The target was Cro, a modular protein from Xenorhabdus, and its sequence may represent a single domain: MTISDIVIAVVLEKGTNEKQCNKKVIDIAGSQAKLAQVLGCAQSLISAWLYGKKRVSVSRVPDIVVFSNGVVQTHELRPDLPTVF

The starting binder was an antibody Fv with a heavy chain (HC) and a light chain (LC): VH: QVQLVQSGAEVKKPGSSVKVSCKASGGSSDNYIISWVRQAPGQGLEWMGGILMALGSANYAQKFQGRVTITADESTSTAYMELSSLRSEDTAVYYCARIDLGGPPGYAMRIWGQGTMVTVSS VL: DIQMTQSPSTLSASVGDRVTITCRASQSIYSRLAWYQQKPGKAPKLLIYKASNLESGVPSRFSGSGSGTEFTLTISSLQPDDFATYYCQQEFNARFTFGGGTKVEIK

This is the structural model for those sequences.
Amino acid sequence: MTISDIVIAVVLEKGTNEKQCNKKVIDIAGSQAKLAQVLGCAQSLISAWLYGKKRVSVSRVPDIVVFSNGVVQTHELRPDLPTVF
Amino acid sequence: QVQLVQSGAEVKKPGSSVKVSCKASGGSSDNYIISWVRQAPGQGLEWMGGILMALGSANYAQKFQGRVTITADESTSTAYMELSSLRSEDTAVYYCARIDLGGPPGYAMRIWGQGTMVTVSS
Amino acid sequence: DIQMTQSPSTLSASVGDRVTITCRASQSIYSRLAWYQQKPGKAPKLLIYKASNLESGVPSRFSGSGSGTEFTLTISSLQPDDFATYYCQQEFNARFTFGGGTKVEIK
Repeated sequence: MTISDIVIAVVLEKGTNEKQCNKKVIDIAGSQAKLAQVLGCAQSLISAWLYGKKRVSVSRVPDIVVFSNGVVQTHELRPDLPTVF
Repeated sequence: QVQLVQSGAEVKKPGSSVKVSCKASGGSSDNYIISWVRQAPGQGLEWMGGILMALGSANYAQKFQGRVTITADESTSTAYMELSSLRSEDTAVYYCARIDLGGPPGYAMRIWGQGTMVTVSS
Repeated sequence: DIQMTQSPSTLSASVGDRVTITCRASQSIYSRLAWYQQKPGKAPKLLIYKASNLESGVPSRFSGSGSGTEFTLTISSLQPDDFATYYCQQEFNARFTFGGGTKVEIK
């Protein structure tokens, strides 16, 4: 493992923590299509979350927290809004 | 038509443990949570914790953290709640309840077991 | 954990009365609240989820309203089958909590 590999891993971890949280929710559901069904939304919205094109909507955060039985938390889904929840 | 059937009533001495089972029968293959809710005689409902059956991931009420263990055997569709260091104040009916995770409706406790009376006395 | 406060704790009413029960949350739970009915010796029965959605098979005389921190359960015309204890429960996070209950008794 090179120093460059370590730096890349640290940057990816910080830049993808929200994406990793969103991926975990998708994995609990079984697929993007299944999560979209569970939440009553278009699969394209789930894809937008996974690839960082959109953040999880504030109104959906409680549903996801309960859906995961608390495996994911509000501050993990919306780290930009630490005081809203 | 999902049904939750709980194990039978138990009489326990202070300081012992109790383990109550909750078996889901019938119903869909969708993921679900089994919650545990107790009710002391003449008192209200008190949530103790719950488990995500597919993952075996449990979550606990703060009051019961360290005394309650909730587990699942997915192959038999059975959840278990074990409460340790029993006291007389733990005398209650213990319910399991199911939260379905397969669709967009709210995540309420829609299906309940019949309840298990646990009596703690010396 | 989010505290849920119900009032009144006991309510006396006659058949045909309009009954209103209130529930207050210690923080905003948006519309993530459920209502349950419980009769003696029986498990609770879901009436309302997400504050205002009537569960299938529940009579239309039951309704729920509210958001944020204040919620109400209303029975528009009380029937003999409605004498029971009612509980609210927040469904906002995975650490559910119940209100203390409201017992509805015959006047």

The site centred on a helical stretch of the target containing P62, D63, V66 and F67, and on the loop residue N69 just beyond it. CDR-H3 and CDR-L3 packed against the helix, LC R32 and K50 formed salt bridges with D63, and CDR-H2 made backbone hydrogen bonds to N69. Residues are numbered sequentially along each chain. All structures and binding outcomes were computed, with no measured affinities behind them.

## Variant 1: HC L52Y, L101F and G103L

Combining HC L52Y, L101F and G103L gave a large predicted loss against the starting design. HC L52 had packed on target N69 and HC L101 on target F67, while HC G103 had only grazed target V38. The variant could not be placed reliably. Three larger side chains may have crowded the interface, but their effects could not be separated.

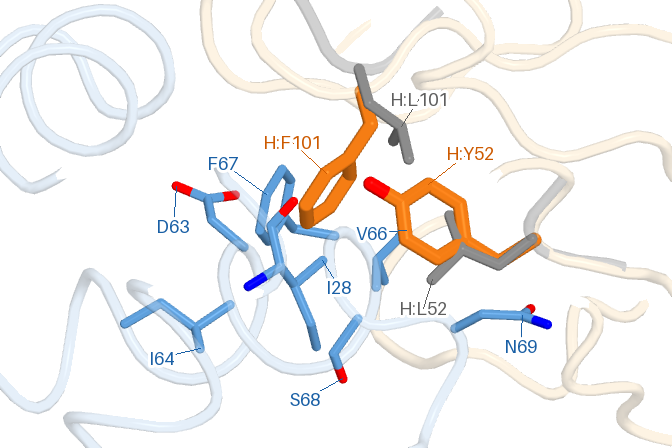
HC L101F and L52Y overlaid on the earlier pose near target F67 and N69, with old side chains gray, new ones orange and target residues blue. These views use one predicted model apiece and draw its polar contacts as dashes; the description keeps to bonds found in a majority of the models.

## Variant 2: LC N93M

LC N93M also produced a large predicted loss. This CDR-L3 asparagine had lain at the edge of target V65 and V66. Although methionine might seem suited to two valines, no dependable pose emerged, and the faint original contacts did not explain why.

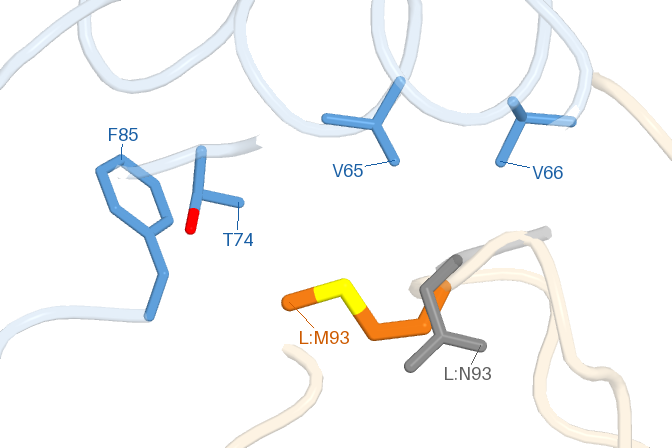
LC N93M with target V65, V66, T74 and F85.

## Variant 3: LC F96Y

With LC F96Y, the result was a predicted loss. The CDR-L3 ring packed on target V66 both before and after, and LC Y30 picked up a contact with target V58. The added hydroxyl may have been costly to bury beside a valine, which offers no side-chain hydrogen bond.

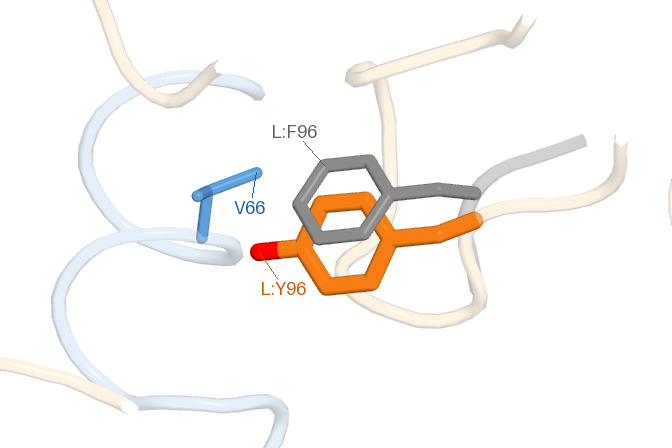
LC F96Y beside target V66.

## Variant 4: HC L52G

HC L52G led to a large predicted loss. Glycine removed the CDR-H2 side chain that had rested against target N69, and the binding pose became uncertain. The leucine probably helped seat N69 near the backbone hydrogen bonds from HC G50 and S57.

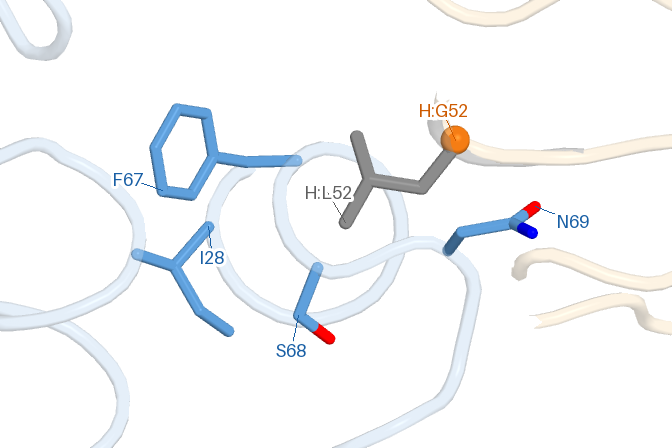
HC L52G overlaid on the earlier pose, with target I28, F67, S68 and N69.

## Variant 5: HC L52I

For HC L52I, the predicted loss was again large, and the pose unresolved. Isoleucine matches leucine in size and hydrophobicity but branches closer to the backbone. Together with the glycine variant, this suggested that packing on target N69 depended on the particular shape of leucine.

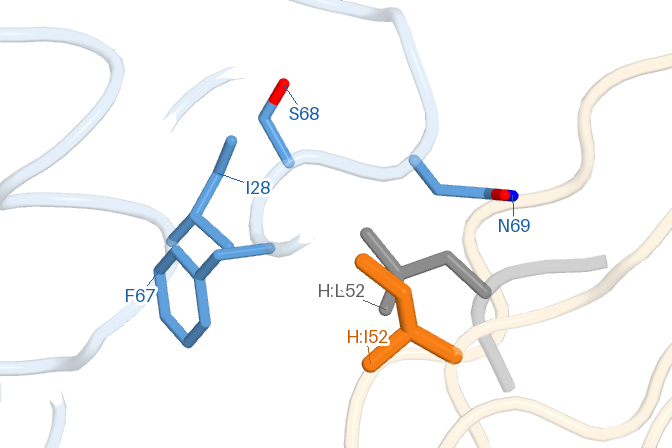
HC L52I with target I28, F67, S68 and N69.

## Variant 6: LC Y30R

LC Y30R registered a predicted loss. The CDR-L1 tyrosine had brushed target V58 and V84, whereas the arginine variant had no reliable placement. A charged group may have suited these nonpolar neighbours less well than a ring.

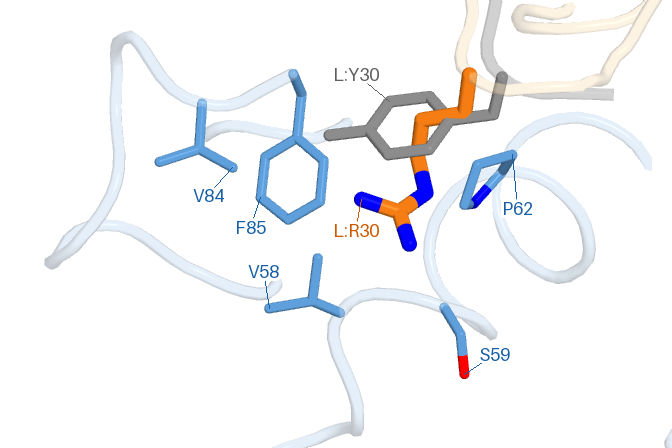
LC Y30R with target V58, P62, V84 and F85.

## Variant 7: HC Y107M

A change in CDR-H3, HC Y107M, brought a large predicted loss. The tyrosine had packed across target D63, V66 and F67, and no trustworthy pose remained without it. In this version of the loop, the broad ring may have provided support that a flexible methionine could not.

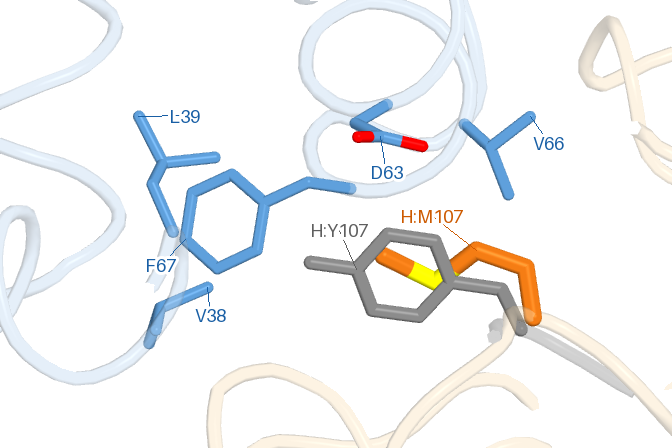
HC Y107M overlaid on the earlier pose, with target D63, V66 and F67.

## Variant 8: HC N31Y, L55H and G103Y

Together, HC N31Y, L55H and G103Y yielded a predicted gain and became the best design so far. All three positions had made only glancing contact, the first two with target I28 and the third with target V38. HC Y31 now hydrogen-bonded to the backbone of target A29 and packed on A29, V38 and F67. HC H55 packed on target I28, and HC Y103 on target V38, L39 and G40.

Elsewhere, HC P105 met target D63, while LC K50 lost its salt bridge to that residue. Covering more of the mostly hydrophobic surface with rings probably outweighed this cost, although no single edit could be credited.

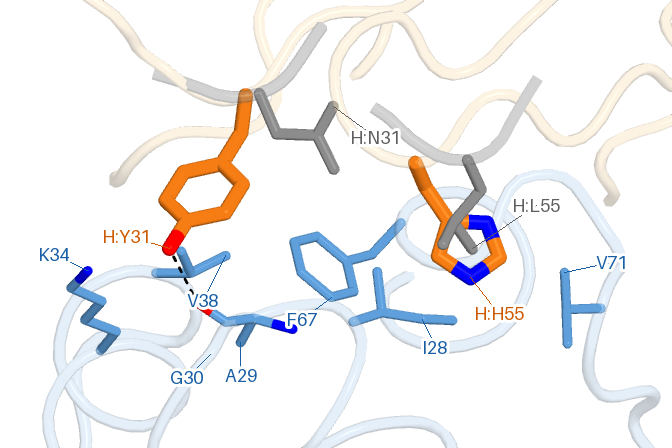
HC N31Y and L55H with target I28, A29, V38 and F67.

## Variant 9: LC R32N

On this new background, LC R32N caused a large predicted loss. The CDR-L1 arginine had formed a salt bridge with target D63, hydrogen-bonded to the backbone of target S59 and packed on target P62. The variant could not be positioned with confidence, plausibly because asparagine lacks both the charge and the reach.

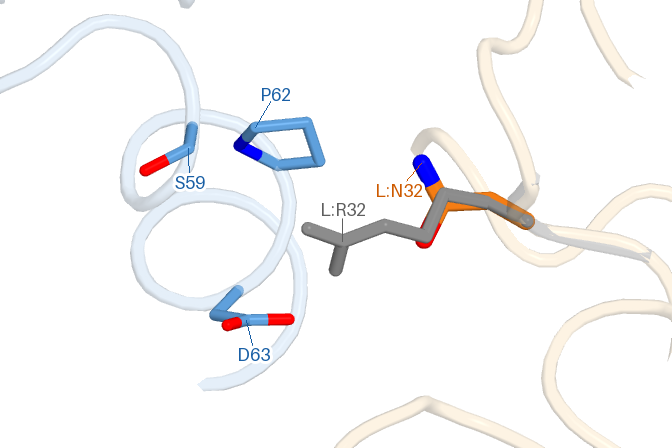
LC R32N overlaid on the earlier pose, with target S59, P62 and D63.

## Variant 10: LC F92M and F96V

Pairing LC F92M with F96V resulted in a predicted loss. LC F92 had packed on target P62 and F85, and LC F96 on target V66. Neither replacement kept a stable contact, and HC Y107 no longer packed on target D63. The aromatic pair apparently filled space that the replacements could not, though the share of each was unknown.

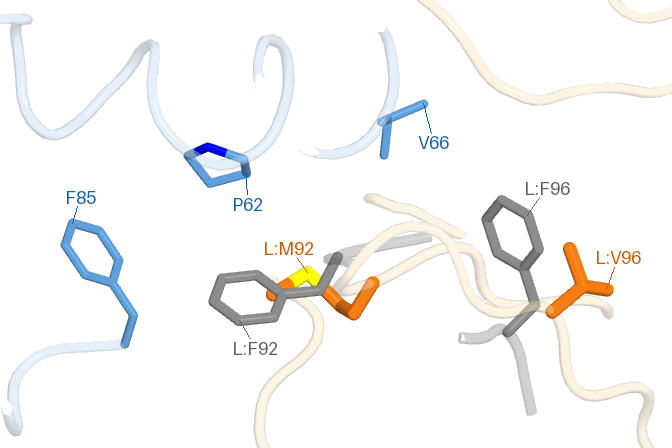
LC F92M and F96V with target P62, V66 and F85.

## Variant 11: HC L101E, LC R32I and LC F92P

A variant carrying HC L101E, LC R32I and LC F92P showed a large predicted loss and had no reliable pose. It put a charge where leucine had packed on target F67, removed the arginine paired with target D63, and took away the ring on target P62 and F85. Any of these could have contributed.

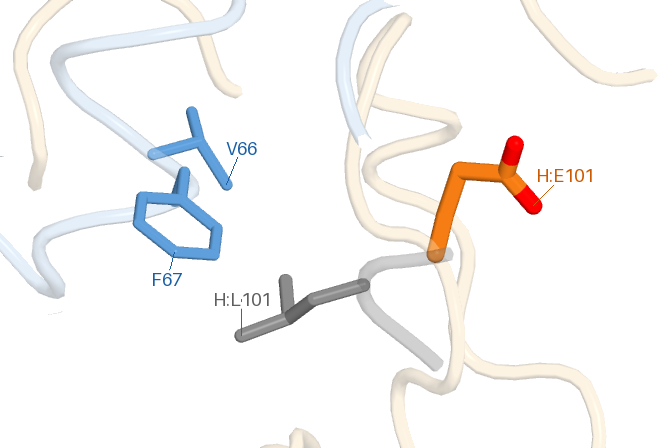
HC L101E overlaid on the earlier pose, with target V66 and F67.

## Variant 12: HC Y107M

Repeated in the design from variant 8, HC Y107M gave a predicted loss. Methionine preserved the tyrosine's packing on target D63 and V66, but HC Y103 lost target L39 and HC P105 lost target D63. The cost therefore seemed to lie in how the rest of CDR-H3 settled.

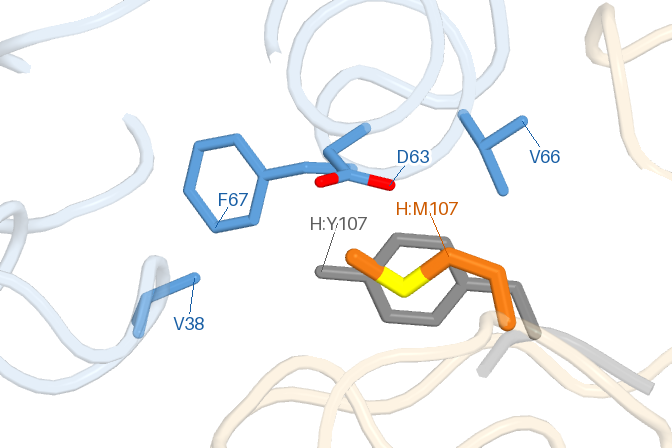
HC Y107M with target V38, D63, V66 and F67.

## Variant 13: HC A54S and G106A

HC A54S and G106A together made a predicted gain, and both were carried forward. Neither the CDR-H2 nor the CDR-H3 position touched the target consistently, before or after, so contacts did not explain the result. An effect on loop conformation was possible, since alanine restricts the backbone more than glycine.

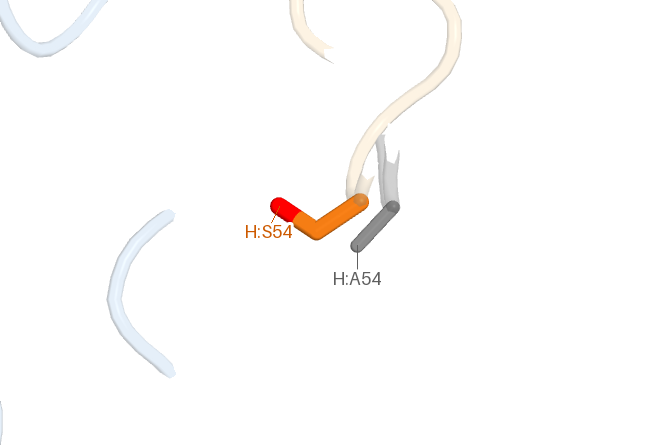
HC A54S, with no target residue near enough to be shown.

## Variant 14: HC P104M

The outcome of HC P104M was a predicted loss. Neither proline nor methionine held a lasting contact with the target from this CDR-H3 position. The loop may have given up the rigidity of proline with nothing in return.

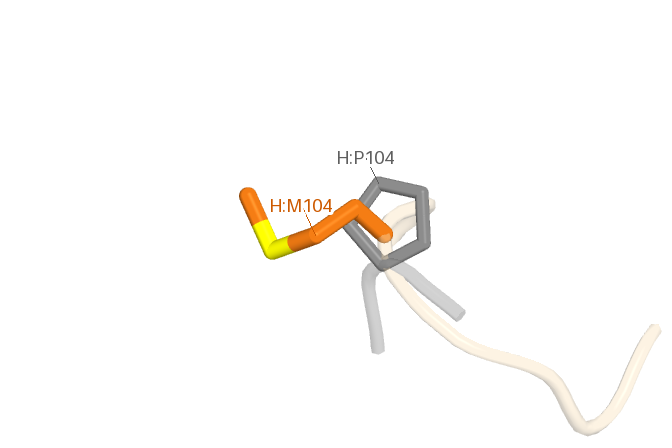
HC P104M, with no target residue within drawing range.

## Variant 15: HC Y107G

HC Y107G produced a predicted gain and joined the best design so far. The tyrosine's packing on target D63 and V66 dwindled to a marginal touch on V66, but HC P105 now packed on target V38, L39 and F67. Removing the side chain probably let CDR-H3 settle closer to this hydrophobic patch, which the still bulky methionine had not allowed.

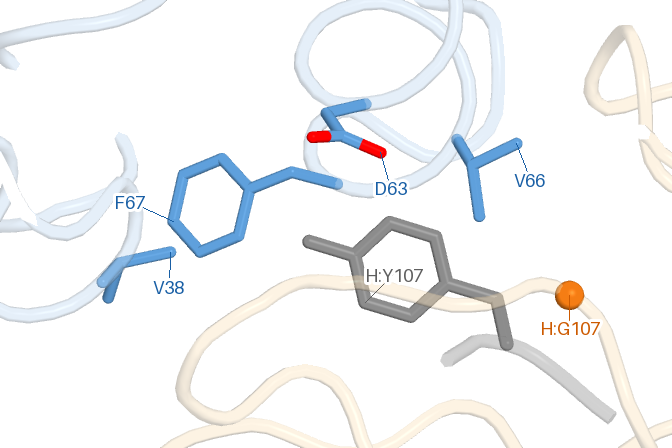
HC Y107G with target V38, D63, V66 and F67.

## Variant 16: LC R32Y

A large predicted loss followed LC R32Y. Tyrosine retained the packing on target P62, and both packed on and hydrogen-bonded to target D63, but the salt bridge was gone. As with the other replacements of this arginine, the result pointed to a need for positive charge opposite the aspartate.

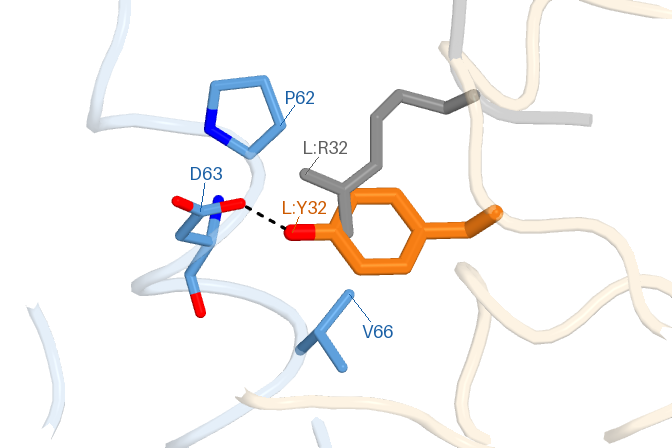
LC R32Y with target P62, D63 and V66.

## Variant 17: LC N93G

LC N93G left predicted binding essentially unchanged and was not kept. Glycine skimmed target V65 and V66 as asparagine had, although LC F96 lost its packing on V66. The asparagine side chain thus appeared to add little, and the earlier methionine may simply have been too large.

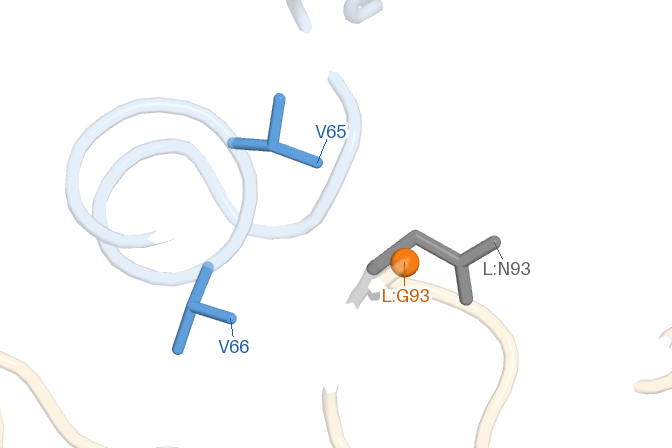
LC N93G beside target V65 and V66.

## Variant 18: HC P104M

Made again with HC G107 in place, HC P104M gave a predicted gain and was retained. The proline had by now come within grazing distance of target V38 and D63. Methionine formed a backbone-to-backbone hydrogen bond with V38 and packed on target L39, while HC Y103 lost L39 and G40, and HC P105 lost L39. Unlike proline, methionine has a backbone NH to donate, which presumably became useful only once the loop lay close to the target, unlike in variant 14.

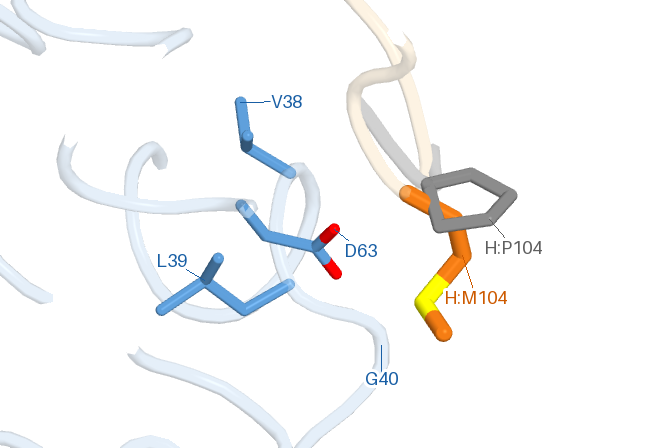
HC P104M with target V38, L39, G40 and D63.

## The resulting design

Variant 18 was the best design overall, with a confidently modelled interface and a large predicted gain over the start. It carried HC N31Y, A54S, L55H, G103Y, P104M, G106A and Y107G, with the LC unchanged.

Its sequence was: VH: QVQLVQSGAEVKKPGSSVKVSCKASGGSSDYYIISWVRQAPGQGLEWMGGILMSHGSANYAQKFQGRVTITADESTSTAYMELSSLRSEDTAVYYCARIDLGYMPAGAMRIWGQGTMVTVSS VL: DIQMTQSPSTLSASVGDRVTITCRASQSIYSRLAWYQQKPGKAPKLLIYKASNLESGVPSRFSGSGSGTEFTLTISSLQPDDFATYYCQQEFNARFTFGGGTKVEIK

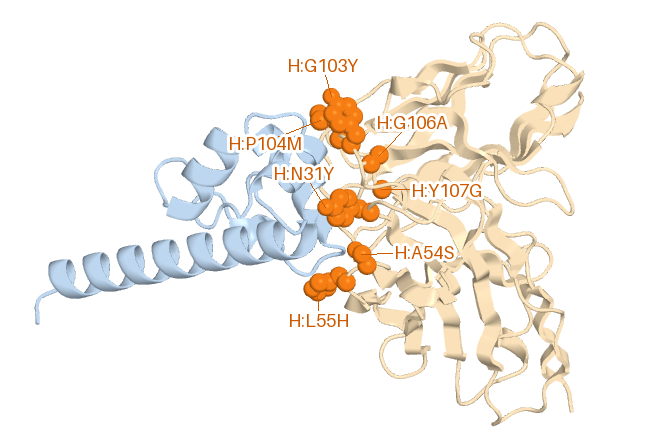
The final complex, with the target pale blue, the binder pale orange and side chains differing from the start as orange spheres.

The predictions favored a binder that kept a long, positively charged side chain at LC 32 opposite target D63, where LC K50 also formed a salt bridge in the final model. Around target N69, they favored leucine at HC 52 alongside the CDR-H2 backbone hydrogen bonds. Aromatic residues suited the LC, with Y30 near target V84 and F85, F92 on target P62, T74 and F85, and F96 on target V66.

The predicted gains came mainly with wider coverage of target I28, A29, V38, L39 and F67. Rings at HC 31 and 55, adopted together with HC Y103, covered part of this surface, and the nonpolar HC L101, M104 and P105 covered more. Glycine at HC 107 was favored in the edited CDR-H3, and methionine at HC 104 only after it. The edits to avoid were neutral replacements of LC R32, reshaping of HC L52, arginine at LC 30, a hydroxyl on LC F96, joint removal of the CDR-L3 rings, and methionine at LC 93 or HC 107.